# Tuning an antibody interface against an HTH arsR-type domain-containing protein

The target is an HTH arsR-type domain-containing protein: MPETEHGRIGADAVAASEDSMPDWIDVFALCADATRMKILIAMHAAPDSSVSQLAAATSLGANTVTQALATLYKAGVVDVRADGRYRRWILTHPDVHRLLHQMQAPHSALHPEHHEP

The starting antibody Fv, numbered sequentially along each chain (H: for heavy and L: for light, leaving target residues unprefixed): VH: EVQLVQSGAEVKKPGESLKISCKGSGYIFSLHQIAWVRQMPGKGLEWMGMIFPADGDTRYSPSFQGQVTISADKSITTAYLQWSSLKASDTAMYYCARLGMEEIGALDYWGQGTLVTVSS VL: DIVMTQTPLSSPVTLGQPASISCRSSQSLLNDDGYSLVSWLQQRPGQPPRLLIYKESNRYSGVPDRFSGSGAGTDFTLKISRVEAEDVGVYYCMQLVVLPDTFGGGTKVEIK

Co-folded model of the target and the binder:
Amino acid sequence: MPETEHGRIGADAVAASEDSMPDWIDVFALCADATRMKILIAMHAAPDSSVSQLAAATSLGANTVTQALATLYKAGVVDVRADGRYRRWILTHPDVHRLLHQMQAPHSALHPEHHEP
Amino acid sequence: EVQLVQSGAEVKKPGESLKISCKGSGYIFSLHQIAWVRQMPGKGLEWMGMIFPADGDTRYSPSFQGQVTISADKSITTAYLQWSSLKASDTAMYYCARLGMEEIGALDYWGQGTLVTVSS
Amino acid sequence: DIVMTQTPLSSPVTLGQPASISCRSSQSLLNDDGYSLVSWLQQRPGQPPRLLIYKESNRYSGVPDRFSGSGAGTDFTLKISRVEAEDVGVYYCMQLVVLPDTFGGGTKVEIK
């Protein structure tokens, strides 16, 4: 390829990504934390978990789980509903959900027709 | 810091409507249930009901079901207690209180109270 | 509804002496995790209630260590090891296990 055509291909790819890039940067920043990642993995596997269930699943203290959930809630990644005395947490961000699904691709959680590339 | 600031004292006549407010600040309002608690003059505390602003789930003590309406507006971080027709027996101090997260599991912050006086 | 029966109704105490307040629930409040959501509140004259003890025995932030809570299941106790003048007020137990949440009838602590 000519030198200028190679550079143009890269520039076109960057331009095509401009609208989605800030959202993906935000997603990566939220996931770049071990505590939040453990909680997201547990929620992905078991929707509608309480703080005490998430604390047990992640081996984290309840206050640590609560503060992480507040951060994720403020960022629009999780939502919460009342269930009697408990609060039930669910992952609602589609991109985070897809990322967690892909991260678990080598496990048996994937649909049987999916094969490793 | 966490604060619950209630609307001012009210003097009303029987049959009038009333809506009192509780504004939360210093925390994520929608993540905490807000309870309303009545204290009649010289008496103890009575749990009236609560709302979870995140999903709007609202629960009432049987003694207050149908007697009051509890609501919240997340956009202004405010909870409400409302009567459509006040009675003289509604004369009391009314507190709002926040339920702490599961680690605490208790009413950890209280408003200053709203005195409601209903007299002919 | 769960009834919280609180005794005594009035506890006049000499300054520096202990006070003990009892609360009994009409049924066991033990949850699956082995504790009860029972709290103790203090209401000083002319003030709103404030949280002292949560989950039976945990002192809330800023509460002096002369306050302690104990008990399990149906019987709960609040103790003040050395009563001070600022401890005058009404004390309530509260259960948050089964809706509707309910309070004890209150115990007035006063200096004699």
């Amino acid at each position: 390829m000519p030198e200028t055509e190679h550079g143009r291909i890269g520039a076109d790819a960057v331009a095509a990504s401009e609208d989605s890039m800030p959202d993906w940067i935000d997603v990566f920043a939220l996931c770049a934390d071990a505590t939040r990642m453990k909680i997201l993995i547990a929620m992905h596997a078991a929707p509608d978990s309480s703080v005490s269930q998430l604390a047990a699943a992640t081996s984290l203290g309840a206050n640590t789980v609560t503060q992480a959930l507040a951060t994720l809630y403020k960022a629009g990644v999780v939502d919460v509903r009342a269930d009697g005395r408990y609060r039930r947490w669910i992952l609602t961000h589609p991109d985070v959900h897809r990322l967690l699904h892909q991260m678990q691709a080598p496990h048996s959680a994937l649909h049987p027709e999916h094969h490793e590339p | 810091e966490v604060q619950l600031v209630q609307s001012g004292a009210e003097v009303k006549k029987p049959g009038e409507s009333l809506k009192i407010s509780c504004k939360g600040s210093g925390y994520i309002f929608s993540l905490h249930q807000i309870a309303w608690v009545r204290q009649m003059p010289g008496k103890g505390l009575e749990w009236m009901g609560m709302i979870f602003p995140a999903d709007g789930d609202t629960r009432y003590s049987p003694s207050f079901q149908g007697q009051v309406t509890i609501s919240a507006d997340k956009s202004i971080t405010t909870a409400y207690l409302q009567w459509s027709s006040l009675k003289a027996s509604d004369t009391a101090m009314y507190y709002c209180a926040r339920l702490g997260m599961e680690e605490i599991g208790a009413l950890d912050y209280w408003g200053q109270g709203t005195l409601v006086t209903v007299s002919s | 509804d769960i009834v919280m029966t609180q005794t005594p109704l009035s506890s006049p105490v000499t300054l520096g002496q202990p006070a003990s307040i009892s609360c009994r629930s009409s049924q066991s409040l033990l949850n699956d995790d082995g504790y009860s959501l029972v709290s103790w509140l203090q209401q000083r004259p002319g003030q709103p209630p404030r949280l002292l003890i949560y989950k039976e025995s945990n002192r809330y932030s800023g509460v002096p260590d002369r306050f302690s809570g104990s008990g399990a299941g149906t019987d709960f106790t609040l103790k003040i090891s050395r009563v001070e003048a600022e401890d005058v007020g009404v004390y309530y137990c509260m259960q948050l296990v089964v809706l509707p949440d309910t309070f004890g009838g209150g115990t007035k602590v006063e200096i004699k």

All structures here are modeled rather than measured, so read every effect on binding as a prediction.

## Step 1

What does H:S30W/H:A54I/H:M101Y/H:E102N, spread over all three heavy-chain CDRs, do? It makes binding far less likely, by the model. Originally, H:S30 hydrogen-bonds to Y73, H:M101 rests against T66 and R87, and H:E102 hydrogen-bonds to V51 and S52. Adding three larger side chains and removing a charge may spoil that fit, but the variant cannot be placed reliably, and no single edit can be blamed.

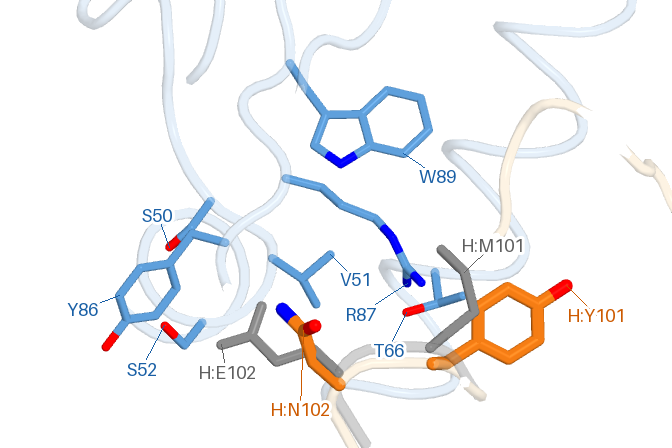
H:E102N and H:M101Y are overlaid on the earlier pose near V51, S52, T66 and R87, with old side chains gray, new ones orange and target residues blue. In every panel, a dashed line is a polar contact in that particular model; the text goes by what most predictions agree on, which may be fewer bonds.

## Step 2

Does shortening an acid in CDR-H3 with H:E103D matter? Yes, the variant is a better predicted binder and becomes the working design. The glutamate only grazes N63, whereas the aspartate settles against the helical residues A62, N63 and T66, suggesting that the shorter chain fits this surface better. Elsewhere, H:Q33 meets R87, L:L99 meets R85, H:M101 trades R87 for W89, and H:L31 loses a backbone hydrogen bond to R87.

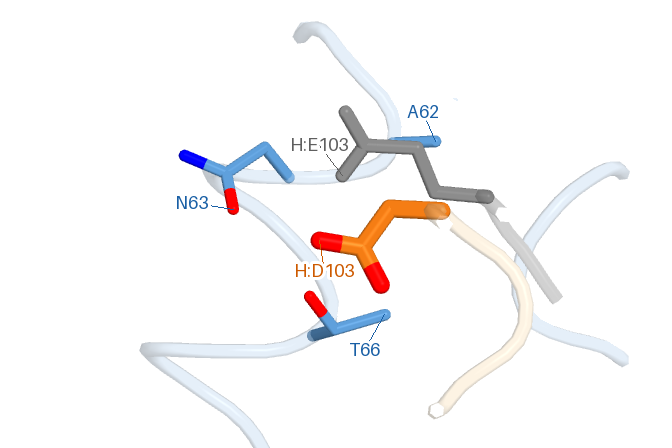
H:E103D is shown with A62, N63 and T66.

## Step 3

How does H:A54R/H:D57G/L:L96G/L:D101N fare? The calculation strongly disfavors it and finds no dependable binding pose. In the working design, H:D57 in CDR-H2 touches A82, while CDR-L3 holds R85 through the L:L96 backbone and an L:D101 salt bridge. Removing two acids and adding an arginine plausibly suits this arginine-rich site poorly, though the individual effects cannot be separated.

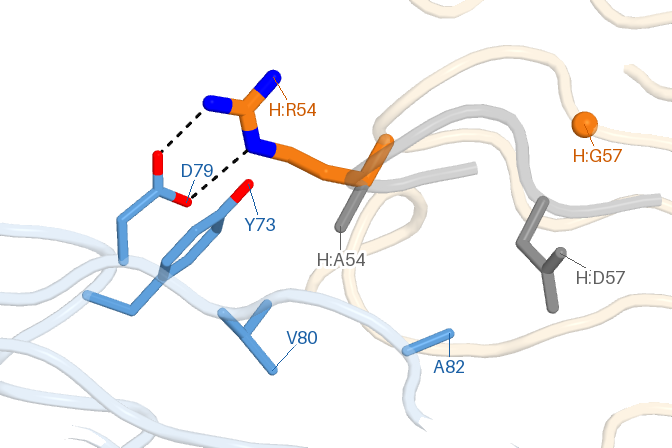
H:A54R and H:D57G appear near Y73, V80 and A82.

## Step 4

What happens when H:D55I puts a hydrophobic side chain into CDR-H2? The design is predicted to bind much more weakly. Isoleucine touches R81 and A82 but cannot reproduce the aspartate's hydrogen bond to the A82 backbone. Other contacts go too, including the bond between L:L96 and R85. This target strand appears to need a polar partner.

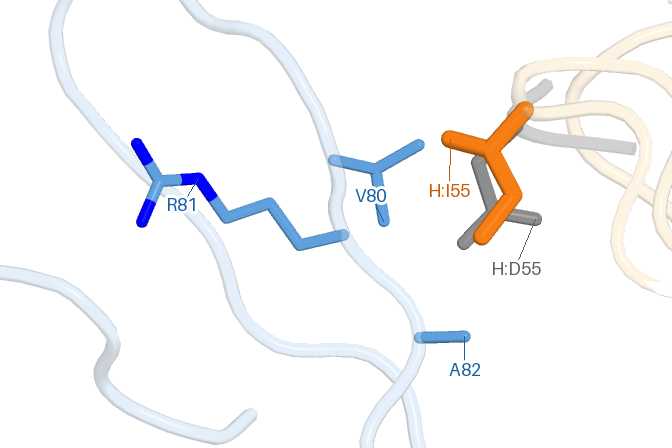
H:D55I is drawn beside V80, R81 and A82.

## Step 5

And H:F52Y/H:A54D/H:D55Y/L:L99F, in CDR-H2 and CDR-L3? This is a far poorer predicted binder. H:Y52 keeps A82 and R87 but loses V80 and R81, and H:Y55 lacks the hydrogen bond to A82. The other two edited positions keep their partners. The lost bond echoes step 4, although any of the four edits could contribute.

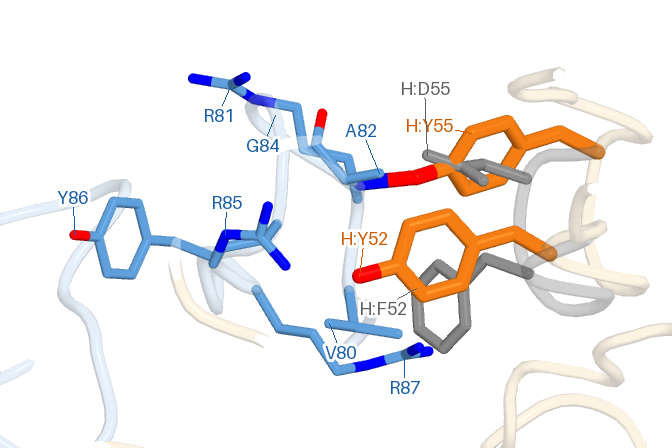
H:F52Y and H:D55Y are shown with V80, R81, A82 and R87.

## Step 6

How does an aromatic ring do in CDR-H1, as H:I28Y? The calculation disfavors it. Isoleucine lies against A70, Y73 and K74 on a target helix, but tyrosine retains only A70, and nearby H:S30 loses its hydrogen bond to Y73. The compact, branched side chain probably matches this helix face better.

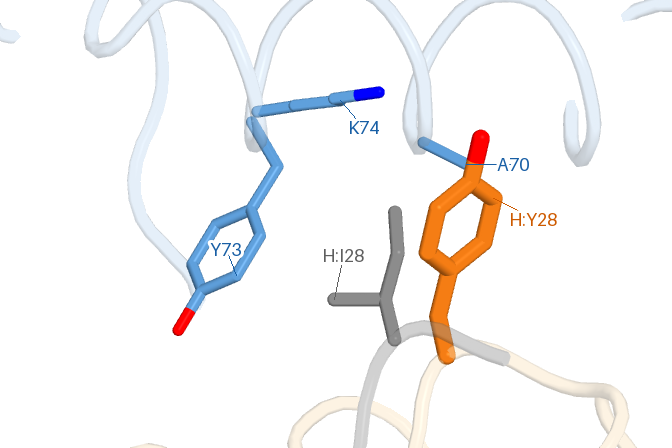
H:I28Y appears alongside A70, Y73 and K74.

## Step 7

What comes of placing a charge in CDR-H3 with H:L99E? The variant is predicted to bind more tightly, and the edit is carried forward. Leucine scarcely reaches R85, while glutamate forms a salt bridge with it, giving that arginine a second acidic partner beside L:D101. Charge pairing is the likely benefit, perhaps helped by a new hydrogen bond from H:D103 to T66.

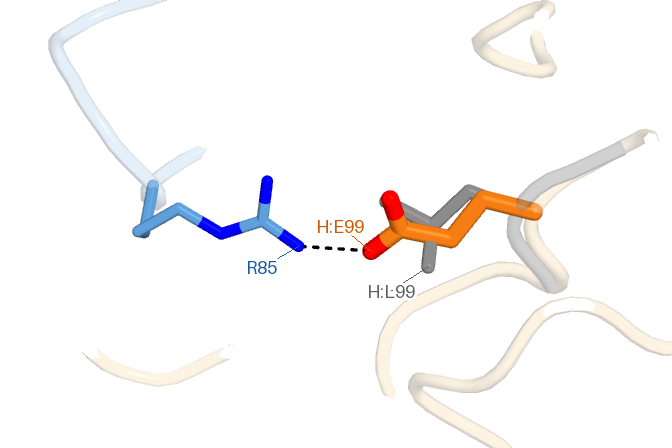
H:L99E is shown with R85.

## Step 8

Does removing a CDR-H1 hydroxyl with H:S30A make a difference? Predicted binding is about the same, so the working design keeps serine. Alanine gives up the hydrogen bond to Y73 yet still rests against that residue, which suggests the bond contributes little.

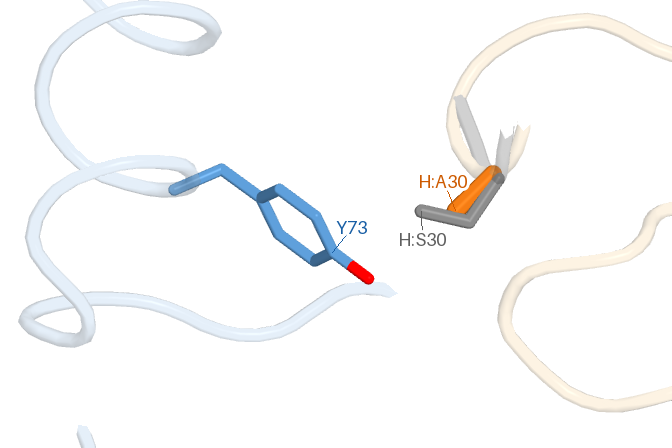
H:S30A is drawn next to Y73.

## Step 9

What if H:D55E keeps the CDR-H2 charge but lengthens the side chain? Binding becomes less likely, by the model. Glutamate preserves both the R81 contact and the hydrogen bond to the A82 backbone, so the contacts do not explain the drop. Holding a longer, more flexible chain in place may cost more.

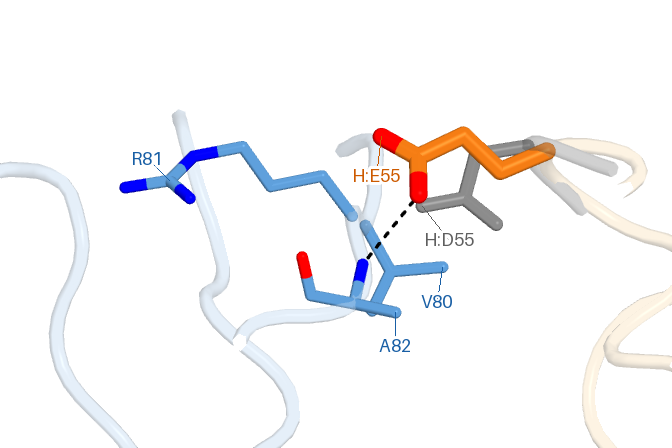
H:D55E appears with V80, R81 and A82.

## Step 10

Where does H:S30A/H:Q33F/L:D32L/L:Y35D, across CDR-H1 and CDR-L1, lead? It is favored by the calculation, and all four edits enter the working design. H:F33 exchanges glutamine's hydrogen bond to R87 for broader packing against A82, R85 and R87; aromatic rings often lie well against arginines. L:L32 contacts Y86 and makes a backbone hydrogen bond to it, where aspartate hardly reaches.

H:A30 again loses the bond to Y73, and L:D35 has no stable target contact. Around the edits, H:M50 and H:E99 now pack against R85 and H:L31 regains its bond to R87, while H:D103 loses its bond to T66 and L:L99 leaves R85. The added packing may explain the gain, but only H:S30A has been tested alone, and it is neutral.

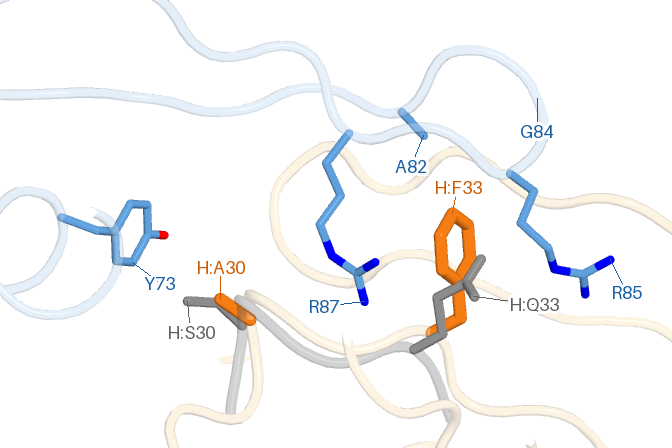
H:Q33F and H:S30A are shown with Y73, A82, R85 and R87.

## Step 11

How does the model take a ring in CDR-H3, H:M101F? It predicts essentially unchanged binding, and methionine stays. Both side chains lie against T66 and R87, so this position seems to accept either a flexible or an aromatic hydrophobic group.

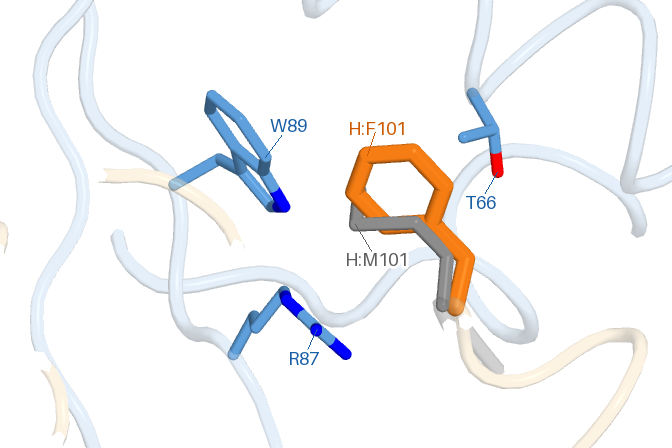
H:M101F is drawn near T66, R87 and W89.

## Step 12

What follows when L:L96G removes a CDR-L3 side chain? The variant is a comparable predicted binder and is not adopted. Glycine loses the packing against R85 but keeps the backbone hydrogen bond, which may be the part that counts. This hints that the other edits drive the result in step 3, though the background differs.

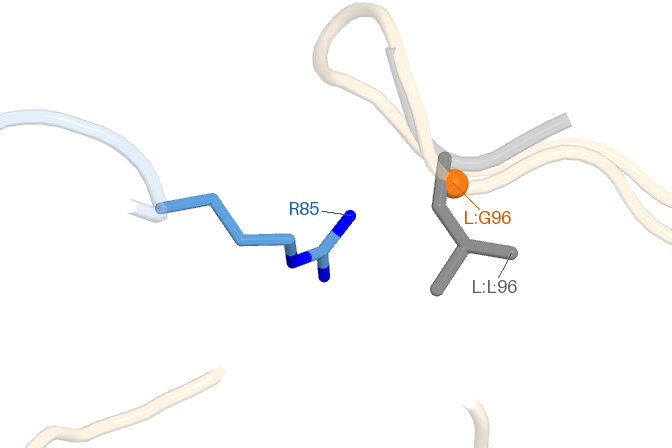
L:L96G appears beside R85.

## Step 13

What does more bulk in CDR-H1, through H:A30L, bring? A poorer predicted binder. Leucine touches Y73 just as alanine does, so the contacts offer no explanation. Since serine and alanine perform alike, the position may simply suit small residues.

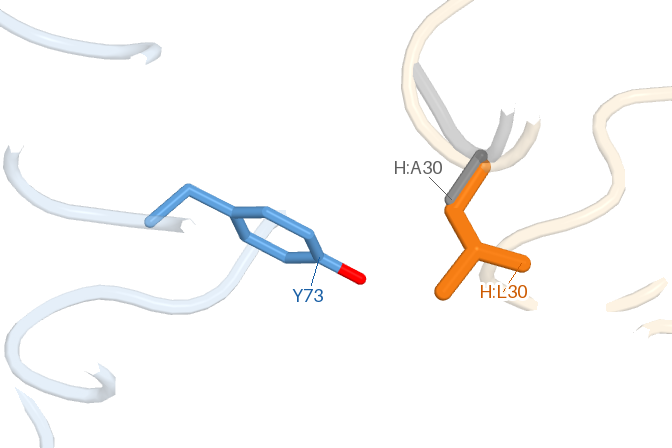
H:A30L is shown with Y73.

## Step 14

Does L:V97G in CDR-L3 shift the prediction? The calculation is roughly indifferent, and valine remains. Neither residue engages the target consistently, which probably explains why the side chain is dispensable.

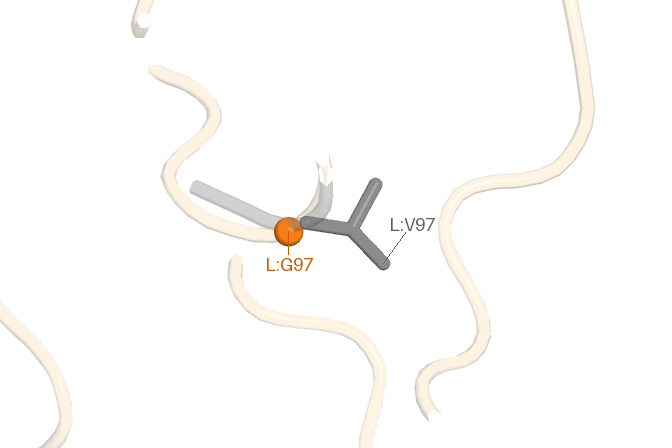
L:V97G is shown with no target residue close enough to draw.

## Step 15

How does H:F52M/H:A54V/H:R59Y/L:N31F, in CDR-H2 and CDR-L1, turn out? It is predicted to bind far more weakly. Three positions actually gain contact: H:V54 with Y73 and V80, H:Y59 with G84, and L:F31 with Y86. However, H:M52 loses V80 and R81, H:F33 leaves R85, and L:L32 loses its bond to Y86. These losses may outweigh the additions. Step 5 shows the same two losses on replacing H:F52, but neither step isolates that position.

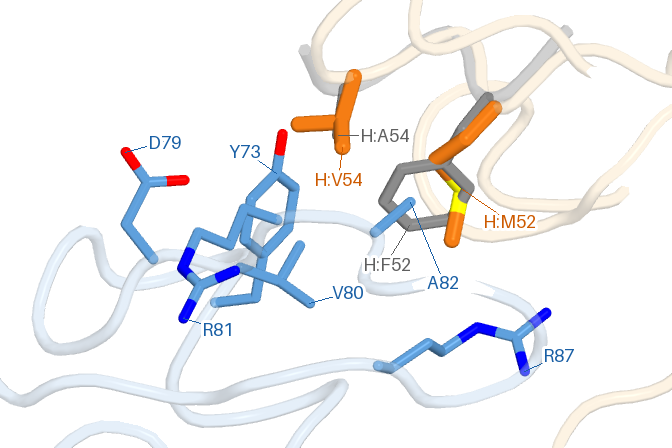
H:F52M and H:A54V appear with Y73, V80, R81, A82 and R87.

## Step 16

What about H:A30I/H:H32Q/H:D55W/H:E102D, across the heavy-chain CDRs? By the model, it is much less likely to bind, and no trustworthy pose emerges. The edits enlarge H:A30 and replace H:D55, both kinds of change disfavored earlier. They also shorten H:E102, which in the working design touches V51 and forms a salt bridge with R87. Any of these could be responsible.

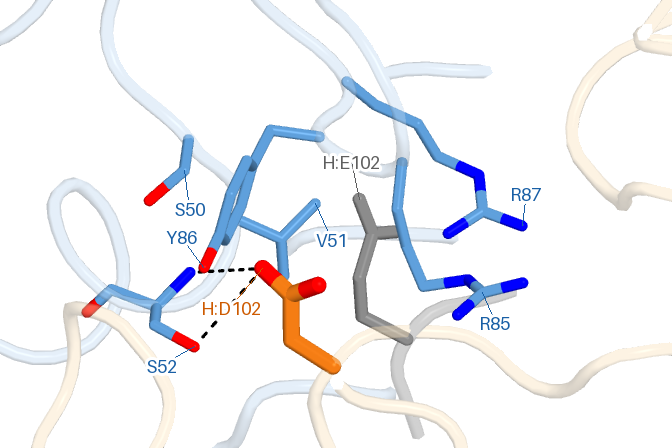
H:E102D is drawn with V51, S52, Y86 and R87.

## What the target wants

The best design is the one from step 10, a far better predicted binder than the start, with a confidently modeled interface. It carries H:S30A/H:Q33F/H:L99E/H:E103D/L:D32L/L:Y35D.

Its sequence: VH: EVQLVQSGAEVKKPGESLKISCKGSGYIFALHFIAWVRQMPGKGLEWMGMIFPADGDTRYSPSFQGQVTISADKSITTAYLQWSSLKASDTAMYYCAREGMEDIGALDYWGQGTLVTVSS VL: DIVMTQTPLSSPVTLGQPASISCRSSQSLLNLDGDSLVSWLQQRPGQPPRLLIYKESNRYSGVPDRFSGSGAGTDFTLKISRVEAEDVGVYYCMQLVVLPDTFGGGTKVEIK

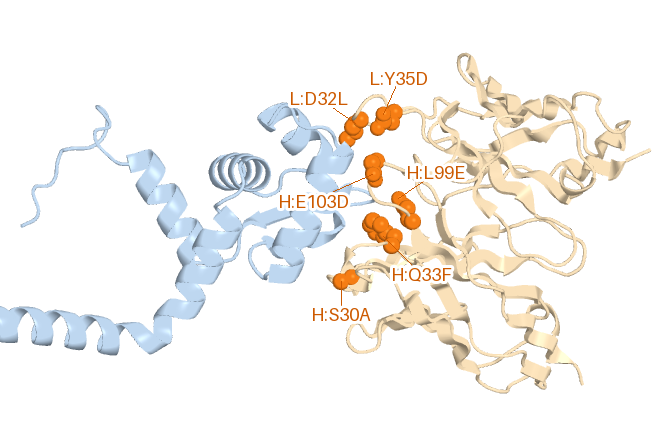
The final complex shows the target in pale blue and the binder in pale orange, with side chains that differ from the start as orange spheres.

The predictions favor surrounding the target's arginines with acids and nonpolar surfaces. H:E99 and L:D101 pair with R85, and H:E102 with R87. H:F33 and H:F52 cover A82 and neighboring arginines, either methionine or phenylalanine serves at H:101, and L:L32 and L:D33 meet Y86. Among these, only H:E99 has a benefit shown by a single edit.

Along the helical surface, the model prefers isoleucine to tyrosine at H:28, a small residue at H:30 and aspartate to glutamate at H:103, with H:L31 adding packing against A70 and Y73. At H:55, it favors aspartate, a short acid that hydrogen-bonds to the A82 backbone.

The calculations argue against replacing H:D55 or adding bulk at H:28 and H:30. Less certainly, because the evidence comes from combined edits, they also discourage replacing H:F52 or disturbing the acids around R85 and R87.